# Nanobody variants against the phosphorelay protein LuxU

Target, LuxU: MREWINQSKIDLLAKEIGEENVPILVNIFLGELNDYQSKLVSDTVADKLGYLKEISHALKSSAASFGADRLCAKAVELDSRAKSGEMMDISLEVEHMLELLKQTHQCYSDLVH

Starting nanobody and first reference (both chains are numbered sequentially, without an antibody scheme): QLQLVESGGGLVQAGGSLRLSCTASGSSRRLGWFRQGPGKEREFVAYINLYTGSTYYADSVKGRFTISRDNAKNTLYLQMNSLKSEDTAVYYCAAGNAGNPDESFVWGKGTRVTVSS

Here is the predicted structure of the unmutated complex.
Amino acid sequence: MREWINQSKIDLLAKEIGEENVPILVNIFLGELNDYQSKLVSDTVADKLGYLKEISHALKSSAASFGADRLCAKAVELDSRAKSGEMMDISLEVEHMLELLKQTHQCYSDLVH
Amino acid sequence: QLQLVESGGGLVQAGGSLRLSCTASGSSRRLGWFRQGPGKEREFVAYINLYTGSTYYADSVKGRFTISRDNAKNTLYLQMNSLKSEDTAVYYCAAGNAGNPDESFVWGKGTRVTVSS
Repeated sequence: MREWINQSKIDLLAKEIGEENVPILVNIFLGELNDYQSKLVSDTVADKLGYLKEISHALKSSAASFGADRLCAKAVELDSRAKSGEMMDISLEVEHMLELLKQTHQCYSDLVH
Repeated sequence: QLQLVESGGGLVQAGGSLRLSCTASGSSRRLGWFRQGPGKEREFVAYINLYTGSTYYADSVKGRFTISRDNAKNTLYLQMNSLKSEDTAVYYCAAGNAGNPDESFVWGKGTRVTVSS
């Protein structure tokens, strides 16, 4: 079972950069999650599938670094399906990603605030 | 096998400028700079997300430092202006690590910056 926050990854990050820097980097991550959510719901994004693929690339690395394993697993899954040319239900995938972004954001916001 | 090599450190007078370089042997789209002053823990300085183009800075350097990248040379830069004595540190280039789950970042060896008054 994958947790929302992999505490071992947060502890590793703290050792690498110093405990005082962890909230700073987590707040950057939170800002990125907010930006992704805003664009996924925006009427101004004409190619939501293309945007979903773009942020899946970004999230594979960032979510892994912060221990957001559920979000990371979805990002890896989407990236793999996009590369294979698999047909995707765009509305369903956007909705699922939005839920993961929202839940991940809440968990990490609670962690640092 | 991502490897990072920093350069550009040195001695500089307060108020002066330096540009640090970090050359990477592989590909990473999440790049940043950290620093470690004497007797202090490693401190975040700047970060760039090359997937989105977003840049982020520690409050202590905002407005004075600029992070950028030359994709053709696979080189990350940190332009440091209006340097202060508190900027004295070893500066480390860091890249997000997708290849080893036990490490969050790949680190360079560091380049020393000394700001004299």

Every structure and binding effect described here is a computational prediction, not a measurement.

## Tyr56Phe/Asp102Gly

Tyr56Phe/Asp102Gly gives a binder predicted to be about as tight as the reference, which is retained. Binder Phe56 rests against target Ile28 as the tyrosine does, so this hydrophobic contact appears not to need the hydroxyl. Binder Asp102 only grazes target Lys9 and Leu12, leaving little for glycine to lose.

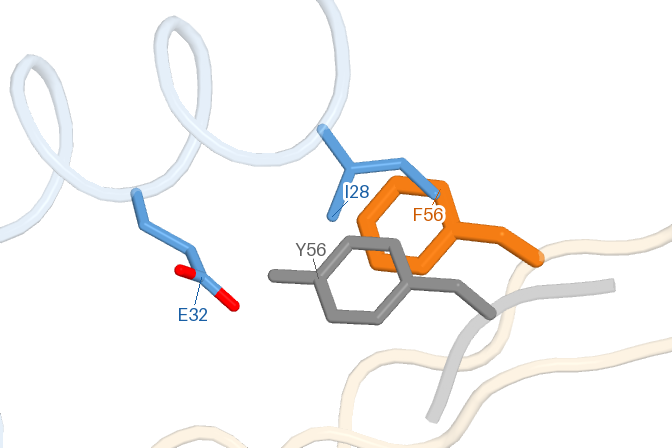
Tyr56Phe, with the old side chain in gray, the new one in orange, and target Ile28 and Glu32 in blue. Here and below, any dashes link polar atoms that lie close in one sampled model; a bond that most other predictions lack is treated as absent in the text.

## Arg30Ser/Tyr47Asn

The modelled interaction of Arg30Ser/Tyr47Asn loses strength against the reference. Binder Arg30 hydrogen-bonds to target Ser61 and lies against Ser61 and Ser62, while binder Tyr47 covers target Ile28 and hydrogen-bonds to Glu32. Neither replacement holds a stable contact, probably because both are too short. The binder shifts, and its Asn49 and Ser104 lose hydrogen bonds to target Glu32 and Glu16, respectively.

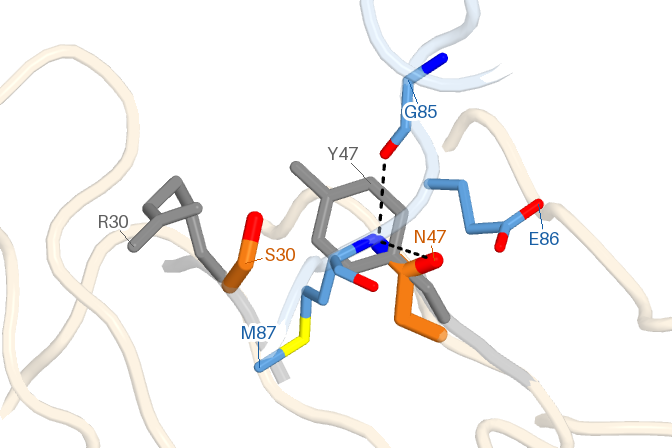
Arg30Ser/Tyr47Asn, with the old binder overlaid on the new pose, beside target Gly85, Glu86 and Met87.

## Tyr56Ala/Asp102Tyr

Variant Tyr56Ala/Asp102Tyr behaves in the prediction as roughly equivalent to the reference. Even alanine at binder position 56 reaches target Ile28, suggesting that a ring is unnecessary there. Binder Tyr102 only brushes target Leu12, so its bulk adds little to the interface.

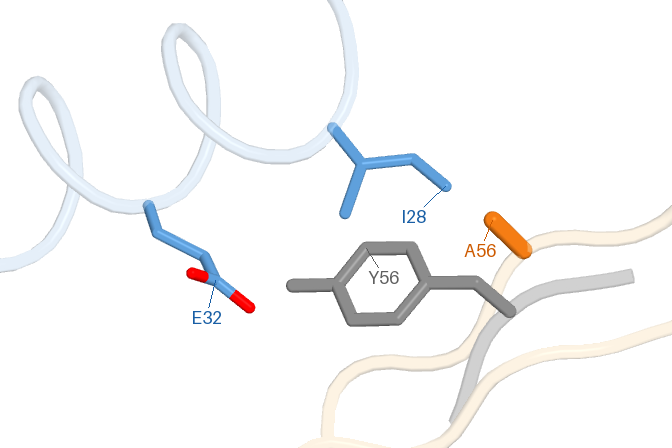
Tyr56Ala beside target Ile28 and Glu32.

## Tyr56Asn/Phe105Tyr

With Tyr56Asn/Phe105Tyr, the binder's predicted hold is far looser, and no reliable bound arrangement emerges. In the reference, binder Tyr56 meets target Ile28, and binder Phe105 sits against target Leu13 and Leu25. Both replacements bring polar groups to hydrocarbon surfaces, where shedding water may go uncompensated, but their effects cannot be separated.

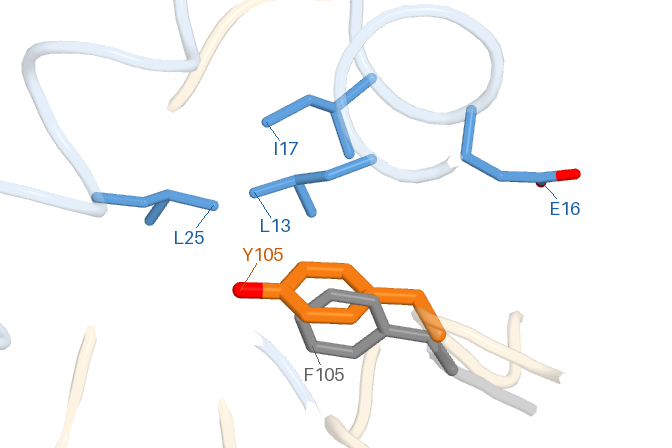
Phe105Tyr among target Leu13, Glu16, Ile17 and Leu25.

## Tyr51Thr/Tyr56Lys

Versus the reference, Tyr51Thr/Tyr56Lys is expected to bind about equally well. Binder position 51 keeps its contact with target Ala58 and trades His57 for Glu54. Binder Lys56 still touches target Ile28, plausibly through its methylene groups, and binder Arg29 picks up target His57, which may offset the missing ring at position 51.

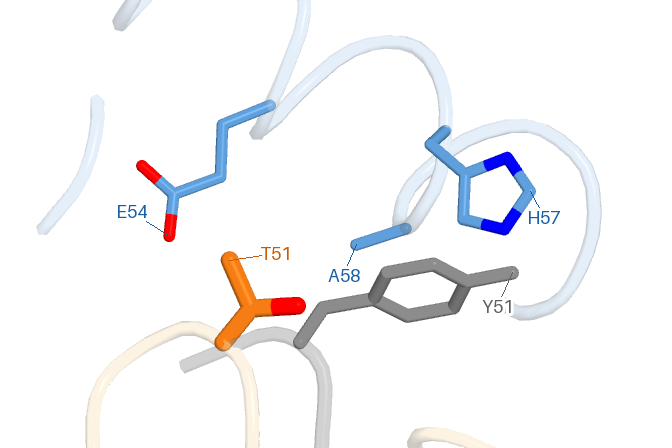
Tyr51Thr with target Glu54, His57 and Ala58.

## Gly96Pro/Ser104Ala

Gly96Pro/Ser104Ala amounts to a neutral change in predicted binding and is not carried forward. Binder Pro96 settles against target Ser61. Binder Ala104 gives up the serine's side-chain hydrogen bond to target Glu16, but touches Leu13 and has backbone hydrogen bonds to Glu16 and Ser65. Backbone bonds to target Asn21 and Lys9 disappear elsewhere, so gains and losses may cancel.

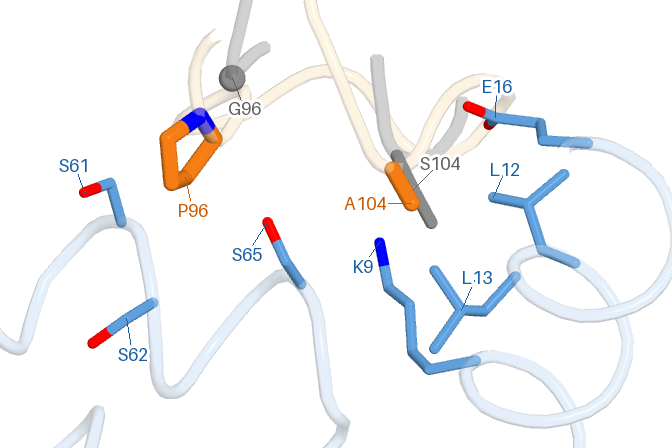
Gly96Pro/Ser104Ala with target residues including Leu13, Glu16, Ser61 and Ser65.

## Arg30Thr/Tyr47Arg

Arg30Thr/Tyr47Arg gives a binder predicted to be far looser than the reference. It cannot be placed on the target with confidence, so only the old contacts offer an explanation. Threonine probably cannot span the gap to target Ser61. Arginine at binder position 47 could in principle pair with target Glu32, but may be a poor substitute for a ring over Ile28.

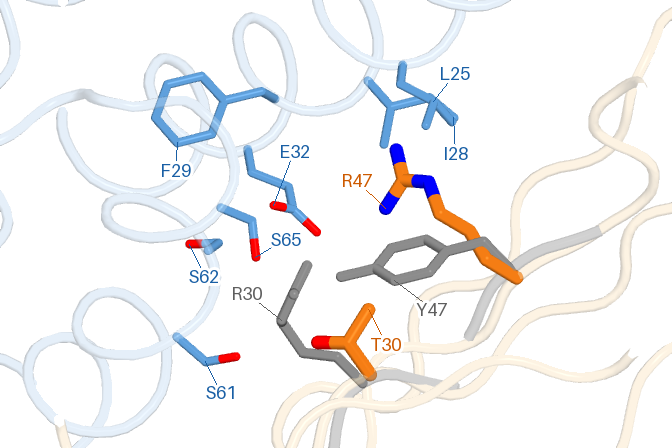
Arg30Thr/Tyr47Arg overlaid on the reference pose, near target Ile28, Glu32, Ser61 and Ser62.

## Arg30His/Tyr56Pro

The computed interaction of Arg30His/Tyr56Pro weakens relative to the reference. Binder His30 hydrogen-bonds to target Glu32 and touches Ala58 and Ser62, but the bond to Ser61 is gone, as is that between binder Asn49 and target Glu32. Binder Pro56 still meets target Ile28, although proline's restricted backbone may carry a cost of its own.

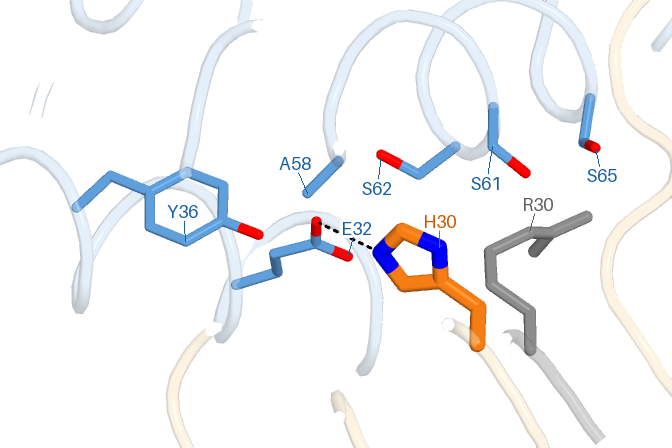
Arg30His with target residues including Glu32, Ala58, Ser61 and Ser62.

## Arg30Tyr/Tyr51Gly

Variant Arg30Tyr/Tyr51Gly is modelled as a severely compromised binder, with no dependable pose. A rigid ring replaces the flexible arginine that reaches target Ser61 and Ser62, and glycine removes the side chain lying on target His57 and Ala58. Disturbing both contacts with this helix may account for the loss.

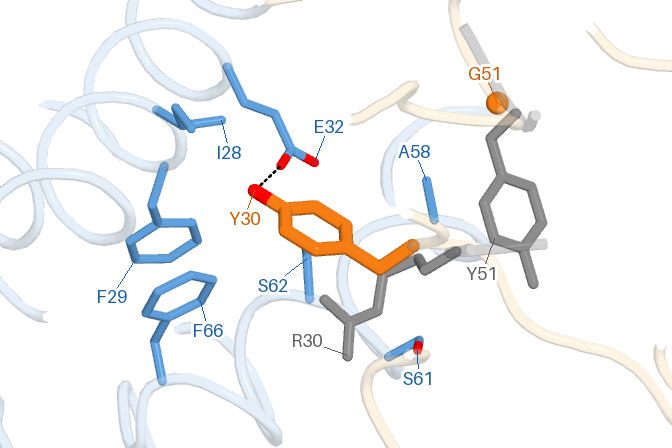
Arg30Tyr/Tyr51Gly with target residues including Glu32, Ala58, Ser61 and Ser62.

## Ser28Ala/Glu103Arg

With Ser28Ala/Glu103Arg, the predicted hold is tighter, and this variant becomes the reference. Binder position 28 makes no lasting contact in either form, and position 103 only skirts target Leu12 and Glu16. Reversing its charge may relieve repulsion from Glu16, and nearby binder Phe105 gains a backbone hydrogen bond to that glutamate and packing against target Ile17. An indirect contribution from binder Ala28 remains possible.

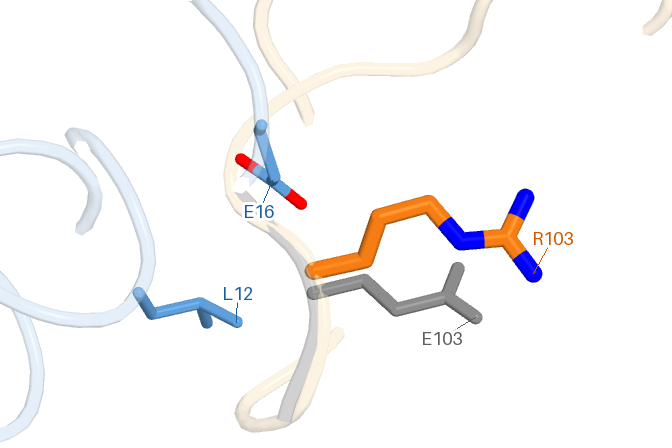
Glu103Arg beside target Leu12 and Glu16.

## Tyr47Met/Tyr56Ile

Versus the new reference, Tyr47Met/Tyr56Ile is predicted to be much the weaker binder, and its placement is uncertain. Both original tyrosines contact target Ile28, and binder Tyr47 also hydrogen-bonds to target Glu32, which methionine cannot reproduce. Since position 56 accepts several other side chains, losing Tyr47 is the likelier cause, though isoleucine is not tested alone.

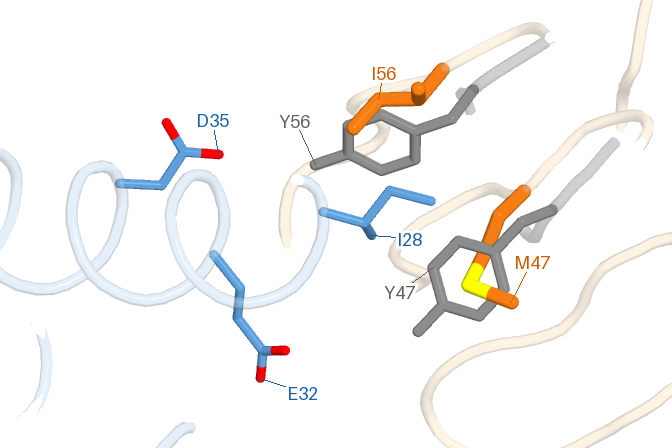
Tyr47Met/Tyr56Ile with target Ile28, Glu32 and Asp35.

## Tyr51Leu/Gly96Asp

Tyr51Leu/Gly96Asp amounts to an improvement in predicted binding and becomes the reference. Binder Leu51 lies against target Glu54 and Ile55 instead of His57 and Ala58, a plausible match between aliphatic surfaces, and neighbouring binder Thr52 gains contact with target Asp35. Binder Asp96 hydrogen-bonds to target Ser61, while binder Arg30 leaves that serine for a salt bridge with target Glu32, which loses its bond to binder Tyr47. Either replacement could drive the gain.

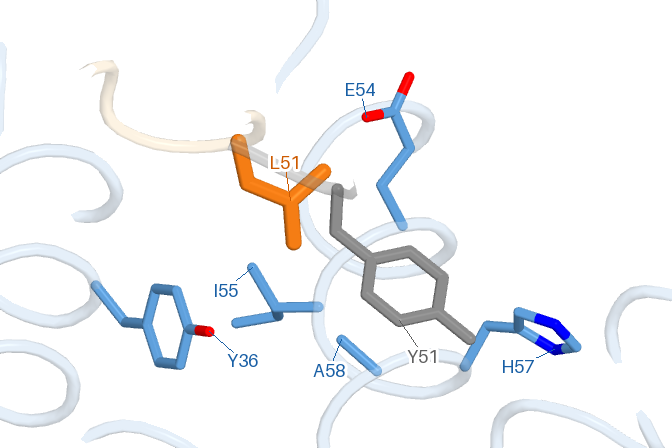
Tyr51Leu with target Tyr36, Glu54, Ile55, His57 and Ala58.

## Arg29Lys/Arg30Trp

Arg29Lys/Arg30Trp gives a binder computed to be far looser than the reference. Binder Lys29 touches target Ala58, where the arginine only grazes Glu54, but binder Trp30 forfeits the salt bridge to target Glu32 and finds no stable partner. The hydrogen bond from binder Ser54 to target Asp35 also goes. A bulky neutral ring seems ill suited to replace the charged arginine.

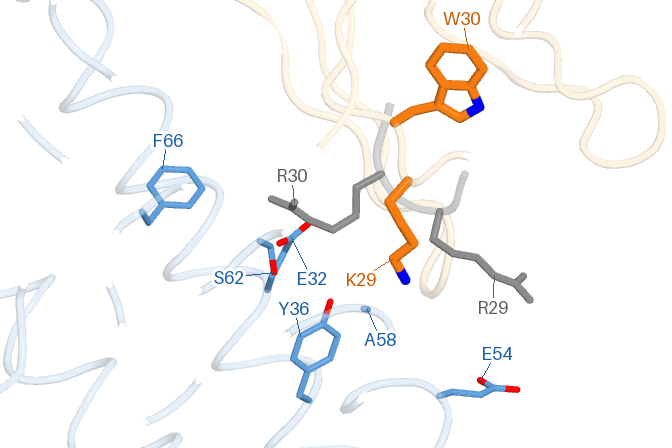
Arg29Lys/Arg30Trp with target residues including Glu32, Glu54, Ala58 and Ser62.

## Arg29Tyr/Arg30Tyr

The predicted interaction of Arg29Tyr/Arg30Tyr loses a great deal of strength against the reference. Binder Tyr29 rests on target His57 and hydrogen-bonds to it, but binder Tyr30 makes no persistent contact, and binder Thr52 parts from target Asp35 and Tyr36. The new contacts apparently cannot repay these losses, which include the salt bridge to target Glu32.

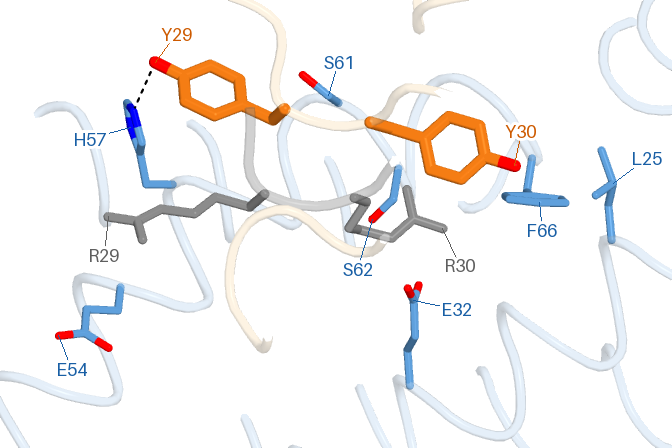
Arg29Tyr/Arg30Tyr with target residues including Glu32, Glu54, His57 and Ser61.

## Arg30Glu/Ala98Ser

Variant Arg30Glu/Ala98Ser behaves in the prediction as a weaker binder than the reference. Glutamate puts a negative charge where arginine pairs with target Glu32, so repulsion plausibly replaces attraction. Neither new side chain engages the target consistently, and binder Asp96 loses its hydrogen bond to target Ser61.

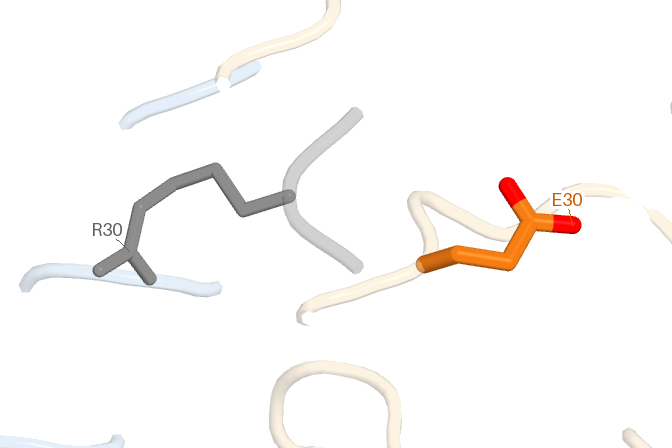
Arg30Glu, with the old binder overlaid on the new pose and no target residue near enough to draw.

## Leu51Phe/Ser104Leu

With Leu51Phe/Ser104Leu, the modelled hold is looser. Binder Phe51 touches target Ala58 in place of Glu54 and Ile55. Binder Leu104 keeps the backbone bond to target Glu16 and spreads across Leu12, Leu13, Glu16 and Ser65, but binder Trp107 loses both its hydrogen bond and its packing with that glutamate. The larger side chains may displace better contacts than they create.

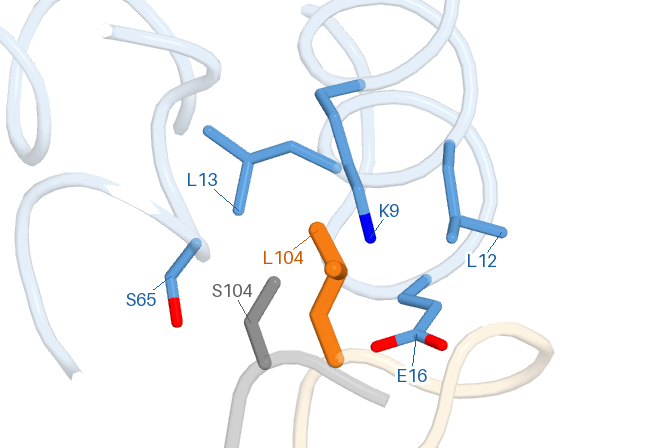
Ser104Leu among target Lys9, Leu12, Leu13, Glu16 and Ser65.

## Leu31Met/Asp96Gly

Versus the reference, Leu31Met/Asp96Gly is expected to be the stronger binder, and it takes over as reference. Restoring binder Gly96 removes the aspartate's hydrogen bond to target Ser61, and binder Arg30 returns from target Glu32 to Ser61 and Ser62. This suggests that the aspartate and arginine compete for one serine. Binder Arg29 also gains contact with target Ala58. Binder position 31 has no lasting target contact in either form, so contacts do not explain any share methionine has in the gain.

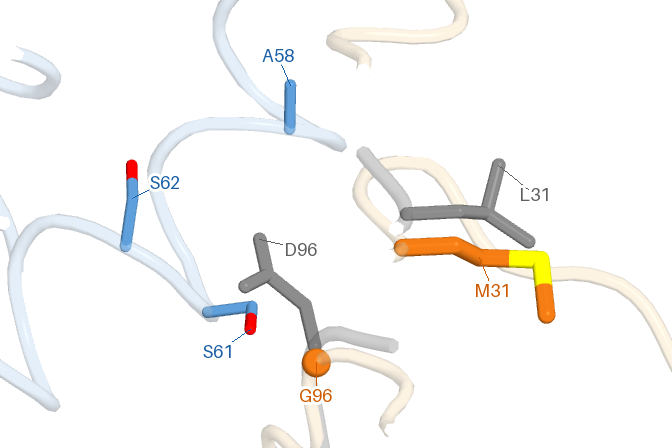
Leu31Met/Asp96Gly with target Ala58, Ser61 and Ser62.

## Tyr56Leu/Ala98Glu

Tyr56Leu/Ala98Glu amounts to a large setback in predicted binding. The local contacts do not explain it, since binder Leu56 still meets target Ile28 and binder Glu98 still meets target Ser61. Farther away, binder Phe34 loses target Ile17, and binder Phe44 loses packing with target Asn21 and Leu25, which may indicate that the nanobody is less well seated.

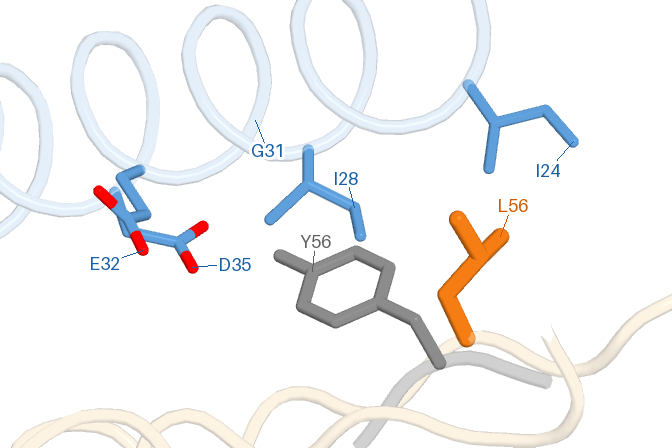
Tyr56Leu with target Ile24, Ile28, Gly31, Glu32 and Asp35.

## Arg30Tyr/Asn97Asp

Arg30Tyr/Asn97Asp gives a binder predicted to be far looser than the reference. Binder Tyr30 hydrogen-bonds to target Glu32 and Tyr36 in place of the arginine's bonds to Ser61 and Ser65, and binder Asp97 lacks the asparagine's backbone bond to target Ser61. The salt bridge from binder Arg29 to target Glu54 and the hydrogen bond from binder Tyr47 to target Glu32 also disappear. The tyrosine's new bonds seem a poor exchange for this polar network.

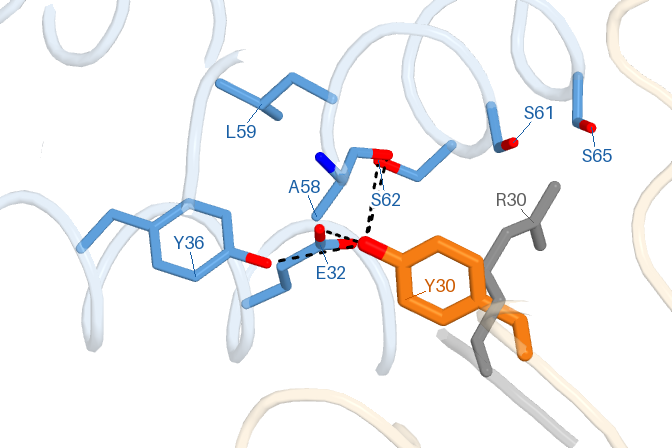
Arg30Tyr with target residues including Glu32, Tyr36, Ser61 and Ser65.

## Ser28Ala/Leu31Met/Tyr51Leu/Glu103Arg

The best design is the reference established by Leu31Met/Asp96Gly. It differs from the start by Ser28Ala/Leu31Met/Tyr51Leu/Glu103Arg, is predicted to bind far better, and has a confidently modelled interface.

Final sequence: QLQLVESGGGLVQAGGSLRLSCTASGSARRMGWFRQGPGKEREFVAYINLLTGSTYYADSVKGRFTISRDNAKNTLYLQMNSLKSEDTAVYYCAAGNAGNPDRSFVWGKGTRVTVSS

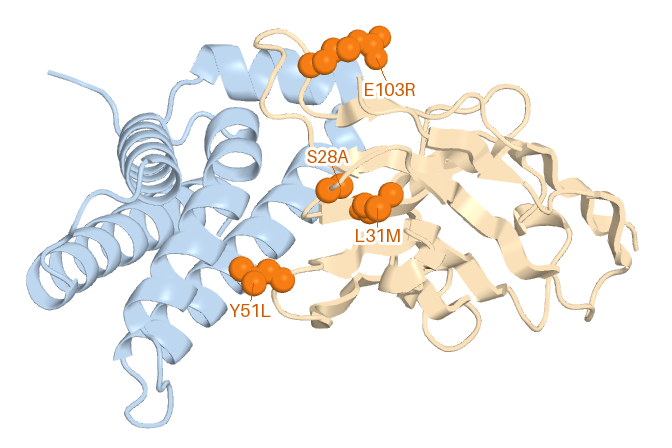
The final complex, with the target in pale blue, the binder in pale orange and side chains that differ from the start as orange spheres.

## What the predictions favor against LuxU

The predictions favor aromatic cover for the hydrophobic helical surface formed by target Ile17, Ile24, Leu25 and Ile28, supplied by binder Phe34, Phe44, Tyr47, Phe105 and Trp107. Tyr47 also hydrogen-bonds to target Glu32, and every variant replacing it fares worse. Binder Phe34, Phe44 and Trp107 are never varied, so their case rests on contacts alone.

At the polar patch of target Ser61, Ser62 and Ser65, they favor a long, flexible hydrogen-bond donor, binder Arg30. Variants with serine, threonine, histidine, tyrosine, tryptophan or glutamate there all have weaker predicted binding, although each carries a second replacement. The best design pairs Arg30 with a small Gly96, places the aliphatic Leu51 against target Glu54 and Ile55, and bridges binder Arg29 to target Glu54. Near target Glu16, it has a positive side chain at binder position 103 and a small one at 104.

Binder position 102 appears permissive, and position 56 accepts phenylalanine, alanine or lysine, while its other replacements occur only in poorer variants. With the caution that paired replacements require, the predictions disfavor a hydroxyl on binder Phe105, extra bulk at 104, and acidic side chains at 30, 97 or 98. They also disfavor gaining a local contact at the expense of the surrounding hydrogen bonds and aromatic packing.